Designing a minibinder against MSS4

The site on the guanine nucleotide exchange factor MSS4 poses a mixed chemical problem. Exposed methionine and phenylalanine side chains lie beside strand backbone and loops bearing both acids and lysines, and a binder must compensate for the water it strips from any polar group it covers. All structures here are computed, and each change in binding is a prediction rather than a measurement.

Target sequence: MEPAEQPSELVSAEGRNRKAVLCQRCGSRVLQPGTALFSRRQLFLPSMRKKPALSDGSNPDGDLLQEHWLVEDMFIFENVGFTKDVGNIKFLVCADCEIGPIGWHCLDDKNSFYVALERVSHE

Starting minibinder, 93 residues: GAESEAEYRKAILERRIRARERYVERMRPEMGREGRRKLLELAEELRRLLAEIKRVRASDRAALIRIKRQAQRILKEVWVVIMEHDSEDEEDQ

Co-folded model of the target and the binder:
């Protein structure tokens, strides 16, 4: 088994995003190049939908996603919004078109924000 | 041409500020009293930016850059309010 699906085109030798991270729907920038760390972690994100902030607390459908951009300071983000709490979790959405969730944050781990590679584009 | 691209950029910025204003208003009732007050002030700032951008010519790059920076500052302040005041409900911190 080899990491052919390892995103080497997307991840630098230092483990950071080589490219800007963008909203798949509207192209709004979420992260500048070089600002996040690649992280393998299994996280559940509800299915993508528009305006998931207040109505997504009961959505049972979603994906277990393995590859994320880890951000250690929320001020590094550009165009994100946070949803209301679902238990101890807040999800991240695009602030400009409101599609999401694109990311995940545990309130108990204040300096860790995850953006799923599969839910964003890279340019 | 350059004029139509400037108009497109202005329209995109205005749409983004409007979306942020809607986001803030949707989050405001989820906050405690202090958070609601702070988000109301930030929503009012976004509405003032919306009024300002309507008066700005698309060719005025300096004004559009300033508005974009202010909208980003406001969004970051919204994040602080949501993270601090959403967590300030009665629980031990």
């Amino acid at each position: 088994m080899e990491p052919a699906e390892q995103p080497s085109e997307l991840v630098s030798a230092e483990g950071r995003n080589r490219k800007a991270v963008l909203c798949q729907r509207c192209g709004s920038r979420v992260l500048q190049p070089g600002t996040a760390l690649f992280s393998r972690r299994q996280l559940f994100l509800p299915s993508m939908r528009k305006k998931p902030a207040l109505s997504d607390g009961s959505n049972p459908d979603g994906d277990l996603l393995q590859e994320h951009w880890l951000v250690e300071d929320m001020f590094i983000f550009e165009n994100v919004g946070f949803t209301k709490d679902v238990g101890n979790i807040k999800f991240l959405v695009c602030a400009d078109c409101e599609i999401g969730p694109i990311g995940w944050h545990c309130l108990d781990d204040k300096n860790s924000f995850y953006v799923a590679l599969e839910r964003v584009s890279h340019e | 041409g350059a004029e139509s691209e400037a108009e497109y950029r202005k329209a995109i910025l205005e749409r983004r500020i409007r979306a942020r204003e809607r986001y803030v208003e949707r989050m405001r009732p989820e906050m405690g009293r202090e958070g609601r007050r702070k988000l109301l002030e930030l929503a009012e700032e976004l509405r003032r930016l919306l009024a300002e951008i309507k008066r700005v010519r698309a060719s005025d790059r300096a004004a559009l850059i300033r508005i974009k920076r202010q909208a980003q500052r406001i969004l970051k302040e919204v994040w602080v309010v949501i993270m601090e005041h959403d967590s300030e409900d009665e629980e031990d911190q």

The binder meets the site mainly through helices 1 and 3. Each mutant is made from the running best, initially the starting design. Residues belong to the binder unless identified as the target's.

1. Modeling suggests that, upon R26E, Q72M and D86P, the binder loses affinity. On helix 1, R26 forms a salt bridge with target E98, whereas glutamate brings a like charge. M72, on helix 3, cannot keep the hydrogen bond to the backbone of target E78, and P86, in a loop, gives up a salt bridge with target K90. Any of these could contribute, and none is kept.

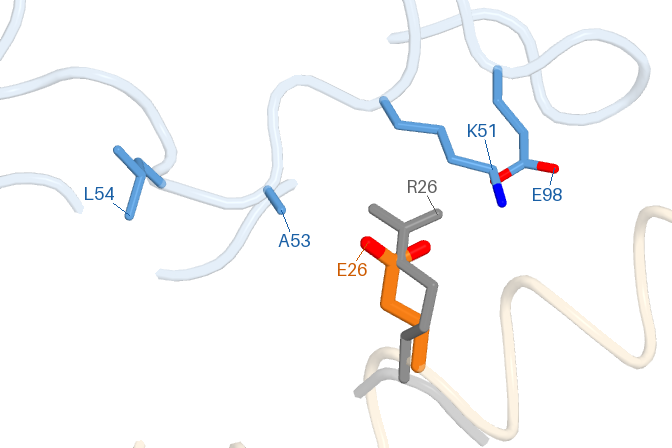
R26E near target K51, L54 and E98, with the old side chain gray, the new one orange and target residues blue. Dashes in these pictures mark polar contacts in a single prediction; some don't hold up in repeat predictions, and the text doesn't count them.

2. In this model, E7R appears to leave the binder no better or worse at binding. Neither side chain at this helix 1 position steadily touches the target, which probably explains why reversing the charge matters so little. E7 stays.

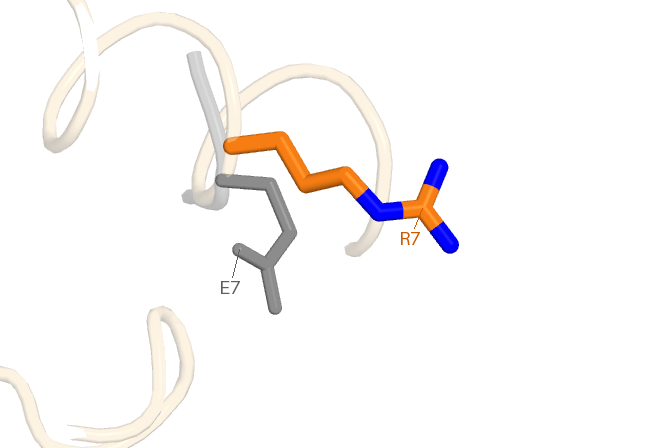
E7R, with no target residue close enough to draw.

3. Due to R22N, R26P and Q72E, the predicted interaction is severely undermined. The mutant cannot be placed reliably, so we must reason from the old contacts. Both arginines that pair with target E98 are removed, proline may distort helix 1, and E72 could repel target E78. The mutations are dropped.

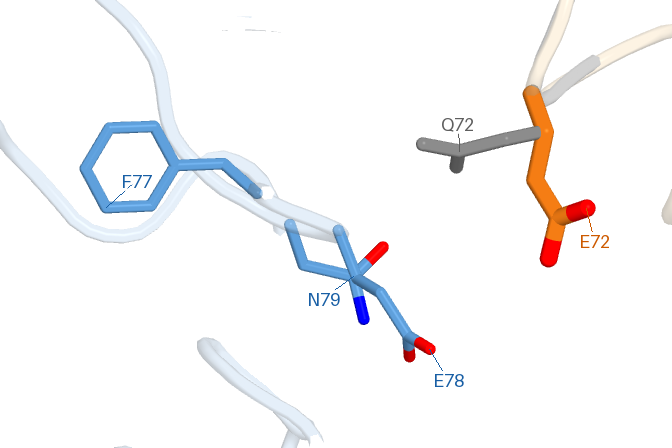
Q72E laid onto the earlier design's pose, near target F77, E78 and N79.

4. The binder with Y23R, E30R and D86Q should bind far less avidly than the running best. In the starting design, Y23 lies against target G81 and hydrogen-bonds to the backbone of target F82, E30 rests on target L54 and K84, and D86 pairs with target K90. Extra positive charge near these lysines may be unfavorable, but there is no dependable structure to check. The running best stands.

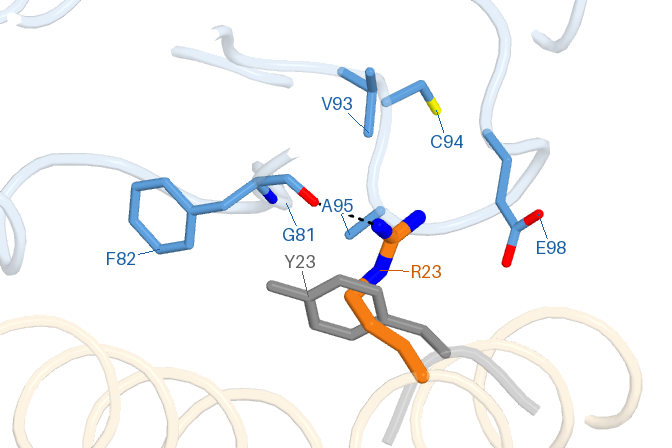
Y23R near target G81, F82, A95 and E98.

5. Modeling suggests a large loss of affinity upon R20V, R26F and L75I. Hydrophobic side chains cannot replace the salt bridges from R20 and R26 to target D96 and E98, while L75 only grazes the target to begin with. The binding geometry is uncertain and the effects cannot be separated. All three are discarded.

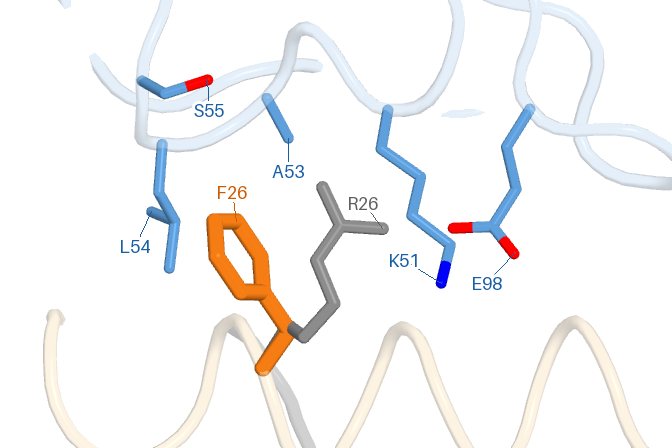
R26F superimposed on the earlier design's pose, near target K51, L54 and E98.

6. In this model, G1S appears to leave binding much as it is. Neither glycine nor serine makes lasting contact with the target from the amino terminus, and G1 is retained.

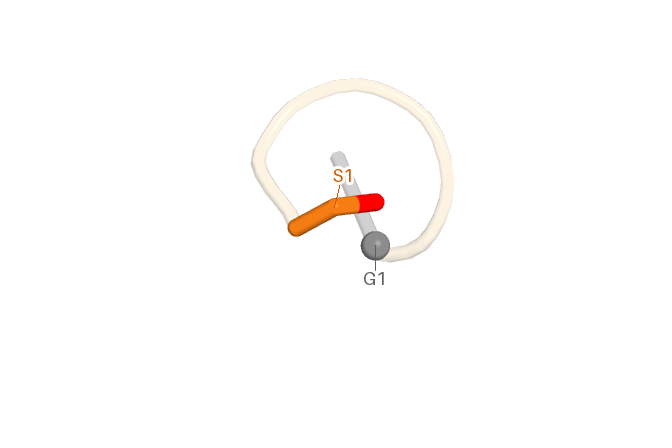
G1S, with no target residue within drawing distance.

7. Due to R20M, the modeled interaction is greatly weakened. R20, on helix 1, hydrogen-bonds to target N79 and forms a salt bridge with target D96. Methionine is also long and flexible but has no charge or side-chain donor, and no convincing complex emerges. This single mutation suggests that the polar contacts matter, and it is not carried forward.

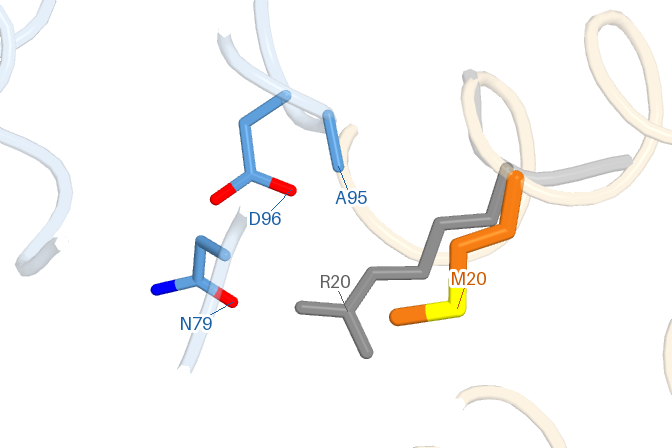
R20M laid onto the earlier design's pose, near target N79, A95 and D96.

8. The binder with R26Y, E30L and K76H is expected to bind much less avidly than the running best. Y26 loses arginine's contacts with target K51 and E98, and L30 retains only target K84. On helix 3, H76 still touches target F75 but lacks lysine's hydrogen bond to its backbone, perhaps for want of reach. W79 also loses contact with target E78. The set is rejected.

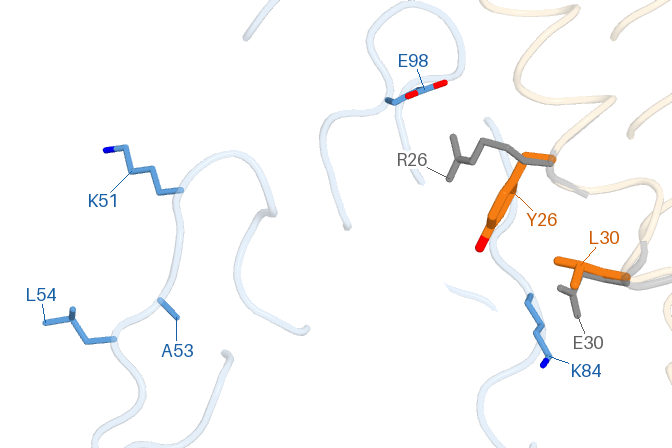
R26Y and E30L near target K51, L54, K84 and E98.

9. Modeling suggests that affinity falls sharply upon R26A, E30D and K76D. Alanine cannot pair with target E98, and aspartate cannot donate K76's hydrogen bond to the backbone of target F75. D30 keeps its charge but is shorter. With no reliable placement of the mutant, these remain possible causes only. The starting design is still the running best.

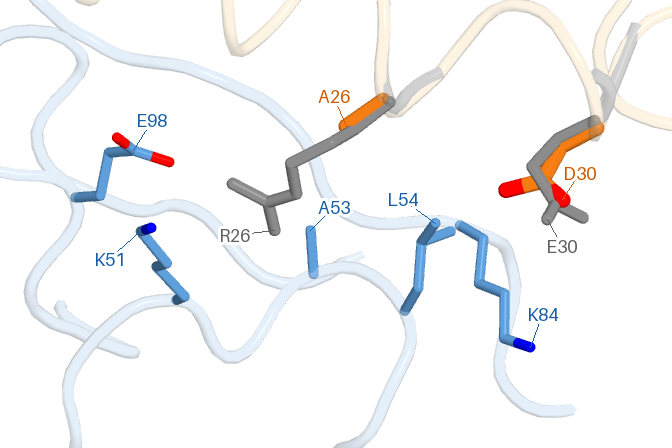
R26A and E30D overlaid on the earlier design's pose, near target K51, L54, K84 and E98.

10. In this model, R26S, E30Y and M83F appear to leave the binder better at binding. On helix 3, F83 keeps methionine's contacts with target M74, F82, K90 and H105 and also reaches target L107 and F113. Y30 rests on target K84, S26 makes no steady contact, and W79 loses target E78. The phenyl ring may fill a largely hydrophobic patch more fully, though no one mutation can be credited. Evidently the R26 salt bridge is dispensable in this setting, a reason for caution in blaming its loss for earlier results. This mutant becomes the running best.

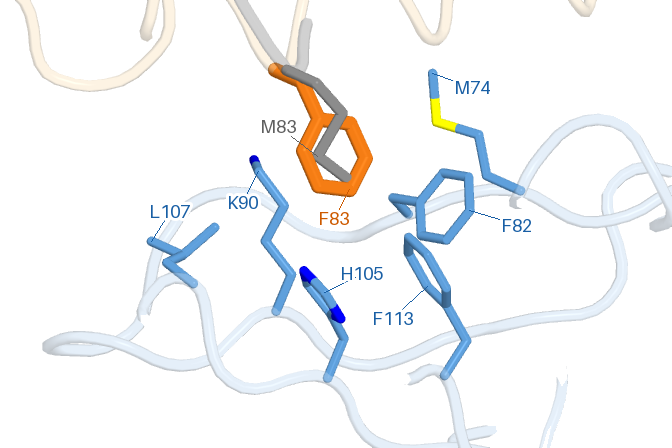
M83F among target M74, F82, K90, H105, L107 and F113.

11. With Y23Q, the predicted interaction is essentially undisturbed. Tyrosine's contacts with target G81 and F82 give way to glutamine's with target A95 and E98, and the backbone hydrogen bond moves from target F82 to target A95. Other contacts shift on both helices, and the gains and losses plausibly cancel. Y23 stays.

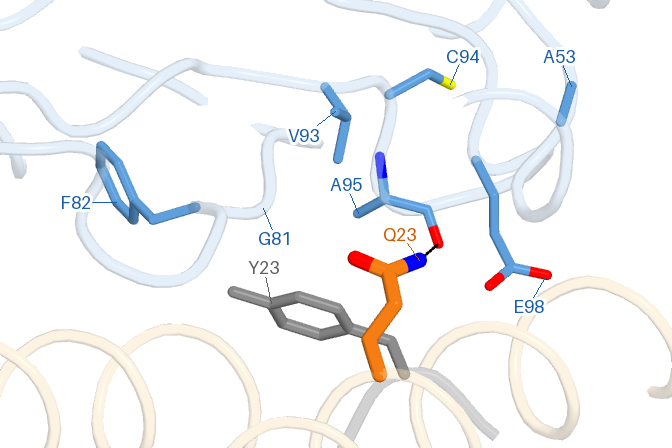
Y23Q near target G81, F82, A95 and E98.

12. The binder with R20K should bind more avidly than the running best, according to the model. Lysine preserves the hydrogen bond to target N79 and the salt bridge with target D96. Nearby, R16 trades its own salt bridge with target D96 for a hydrogen bond to the backbone of target C26, while M27 and D86 lose some contact. The smaller charged group may fit better, but the contacts do not clearly explain the gain. K20 joins the running best.

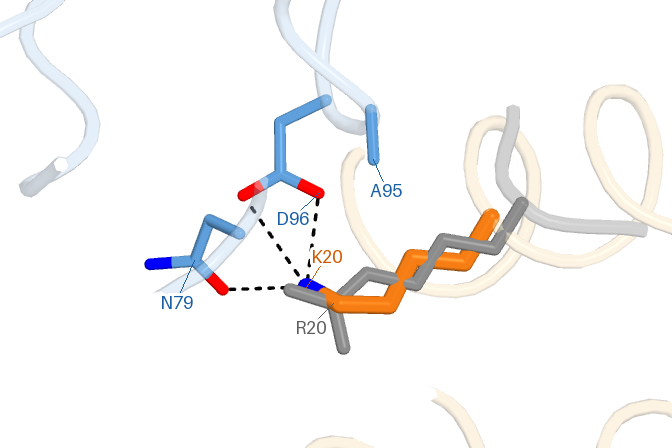
R20K beside target N79, A95 and D96.

13. Modeling suggests that, upon Y23Q, M27Y and L75S, the binder loses much of its affinity. In the running best, M27 touches target T83, and L75 now lies against target N79 and A95. Because Y23Q alone was tolerated earlier, suspicion falls on the bulkier Y27, the small polar S75 or the combination, although the new contacts cannot be established. None is adopted.

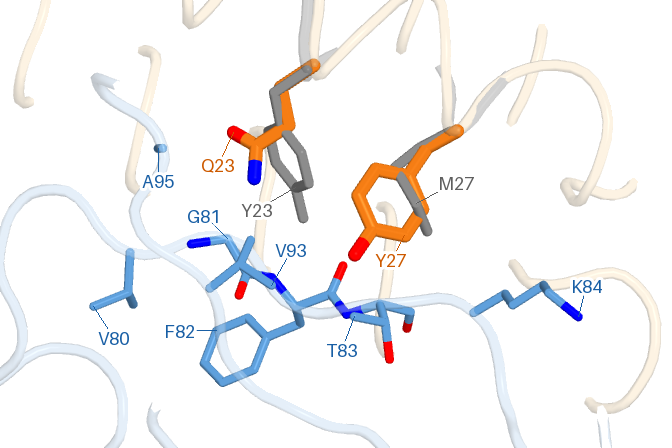
M27Y and Y23Q laid onto the earlier design's pose, near target G81, F82, T83 and K84.

14. In this model, K20R, R22T and F83Y appear to leave the binder far worse at binding. K20R reverses a favorable mutation, and T22 merely brushes target E98 where arginine formed a salt bridge. Y83 gains a hydrogen bond to target H105 but loses contact with target M74, F82 and L107, suggesting that a hydroxyl suits this patch poorly. Each could share the blame, and the running best is unchanged.

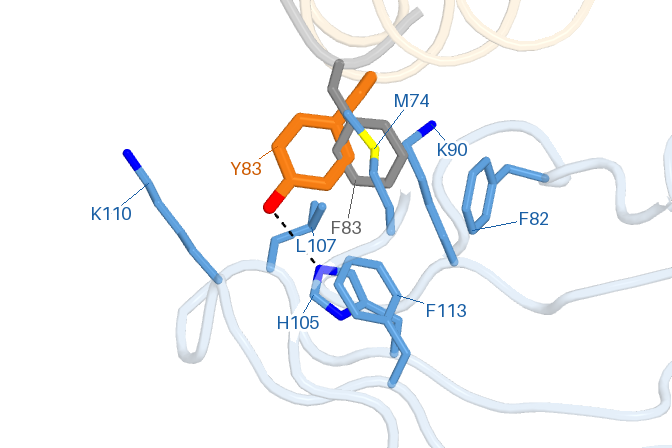
F83Y with target M74, F82, K90, H105 and L107.

15. Due to L75I, K76Y and I82V, the computed interaction is badly undermined. The mutations replace the lysine that bonds to the backbone of target F75, reshape the side chain against target N79 and A95, and shorten a residue at the fringe of the interface. No trustworthy complex is available to distinguish these effects, and the mutant is set aside.

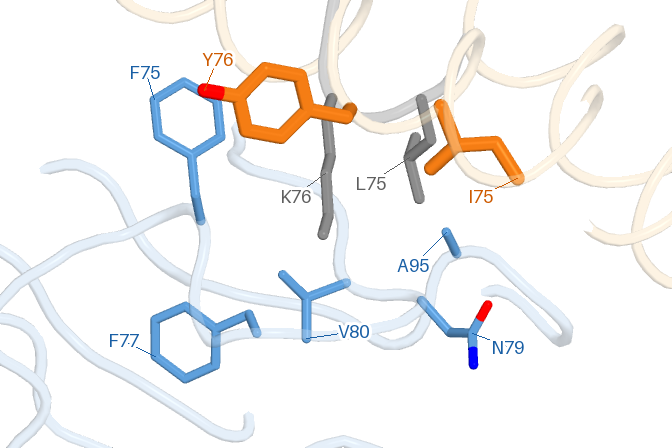
K76Y and L75I overlaid on the earlier design's pose, near target F75, N79 and A95.

16. The binder with R16M, A19G and K76E is expected to bind far less avidly than the running best. M16 and E76 cannot donate the side-chain hydrogen bonds to the backbones of target C26 and F75. G19 removes a methyl group from against target D96 and may loosen helix 1. These are inferences, since the mutant's position is unresolved, and the mutations are not kept.

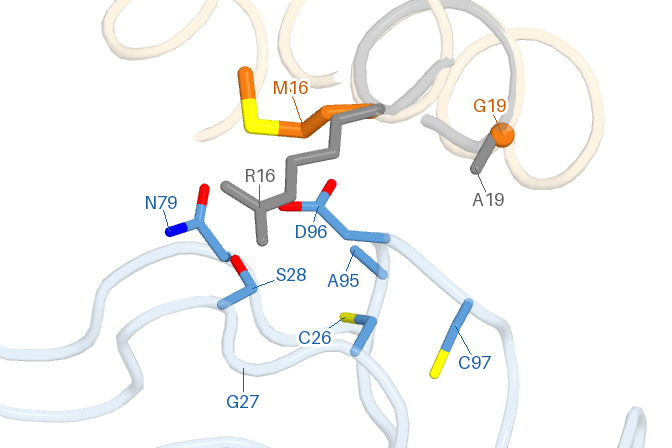
R16M and A19G laid onto the earlier design's pose, near target C26, S28 and D96.

The overall best is mutant 12, which carries R20K, R26S, E30Y and M83F. Its interface is modeled with confidence, and it is predicted to bind far better than the starting design.

Final sequence: GAESEAEYRKAILERRIRAKERYVESMRPYMGREGRRKLLELAEELRRLLAEIKRVRASDRAALIRIKRQAQRILKEVWVVIFEHDSEDEEDQ

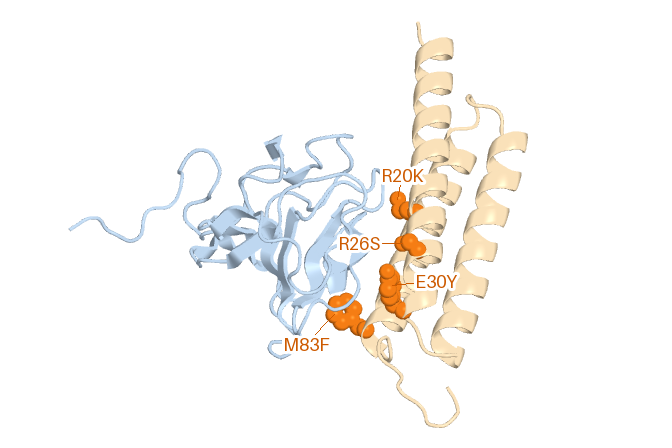
The final complex, with the target pale blue, the binder pale orange and side chains that differ from the start as orange spheres.

On helix 1, the predictions favor positive side chains facing target D96 and E98. The clearest evidence is at position 20, where lysine outperforms arginine and methionine fares very poorly. R16, A19 and R22 meet the same acidic loop. Position 23 accepts tyrosine or glutamine, both of which hydrogen-bond to target backbone, and position 26 need not be charged.

On helix 3, the favored design covers the target's M74, F75 and F82 with hydrophobic side chains: F83, which arrived alongside S26 and Y30, and the untested W79 and V80. L75 adds packing, K76 bonds to target backbone, and D86 in the adjoining loop pairs with target K90. Every mutant that replaces K76 does much worse, though always with other mutations present. With that same caveat, the predictions argue against proline within helix 1, acids facing target E78 or E98, and a hydroxyl on the ring at position 83.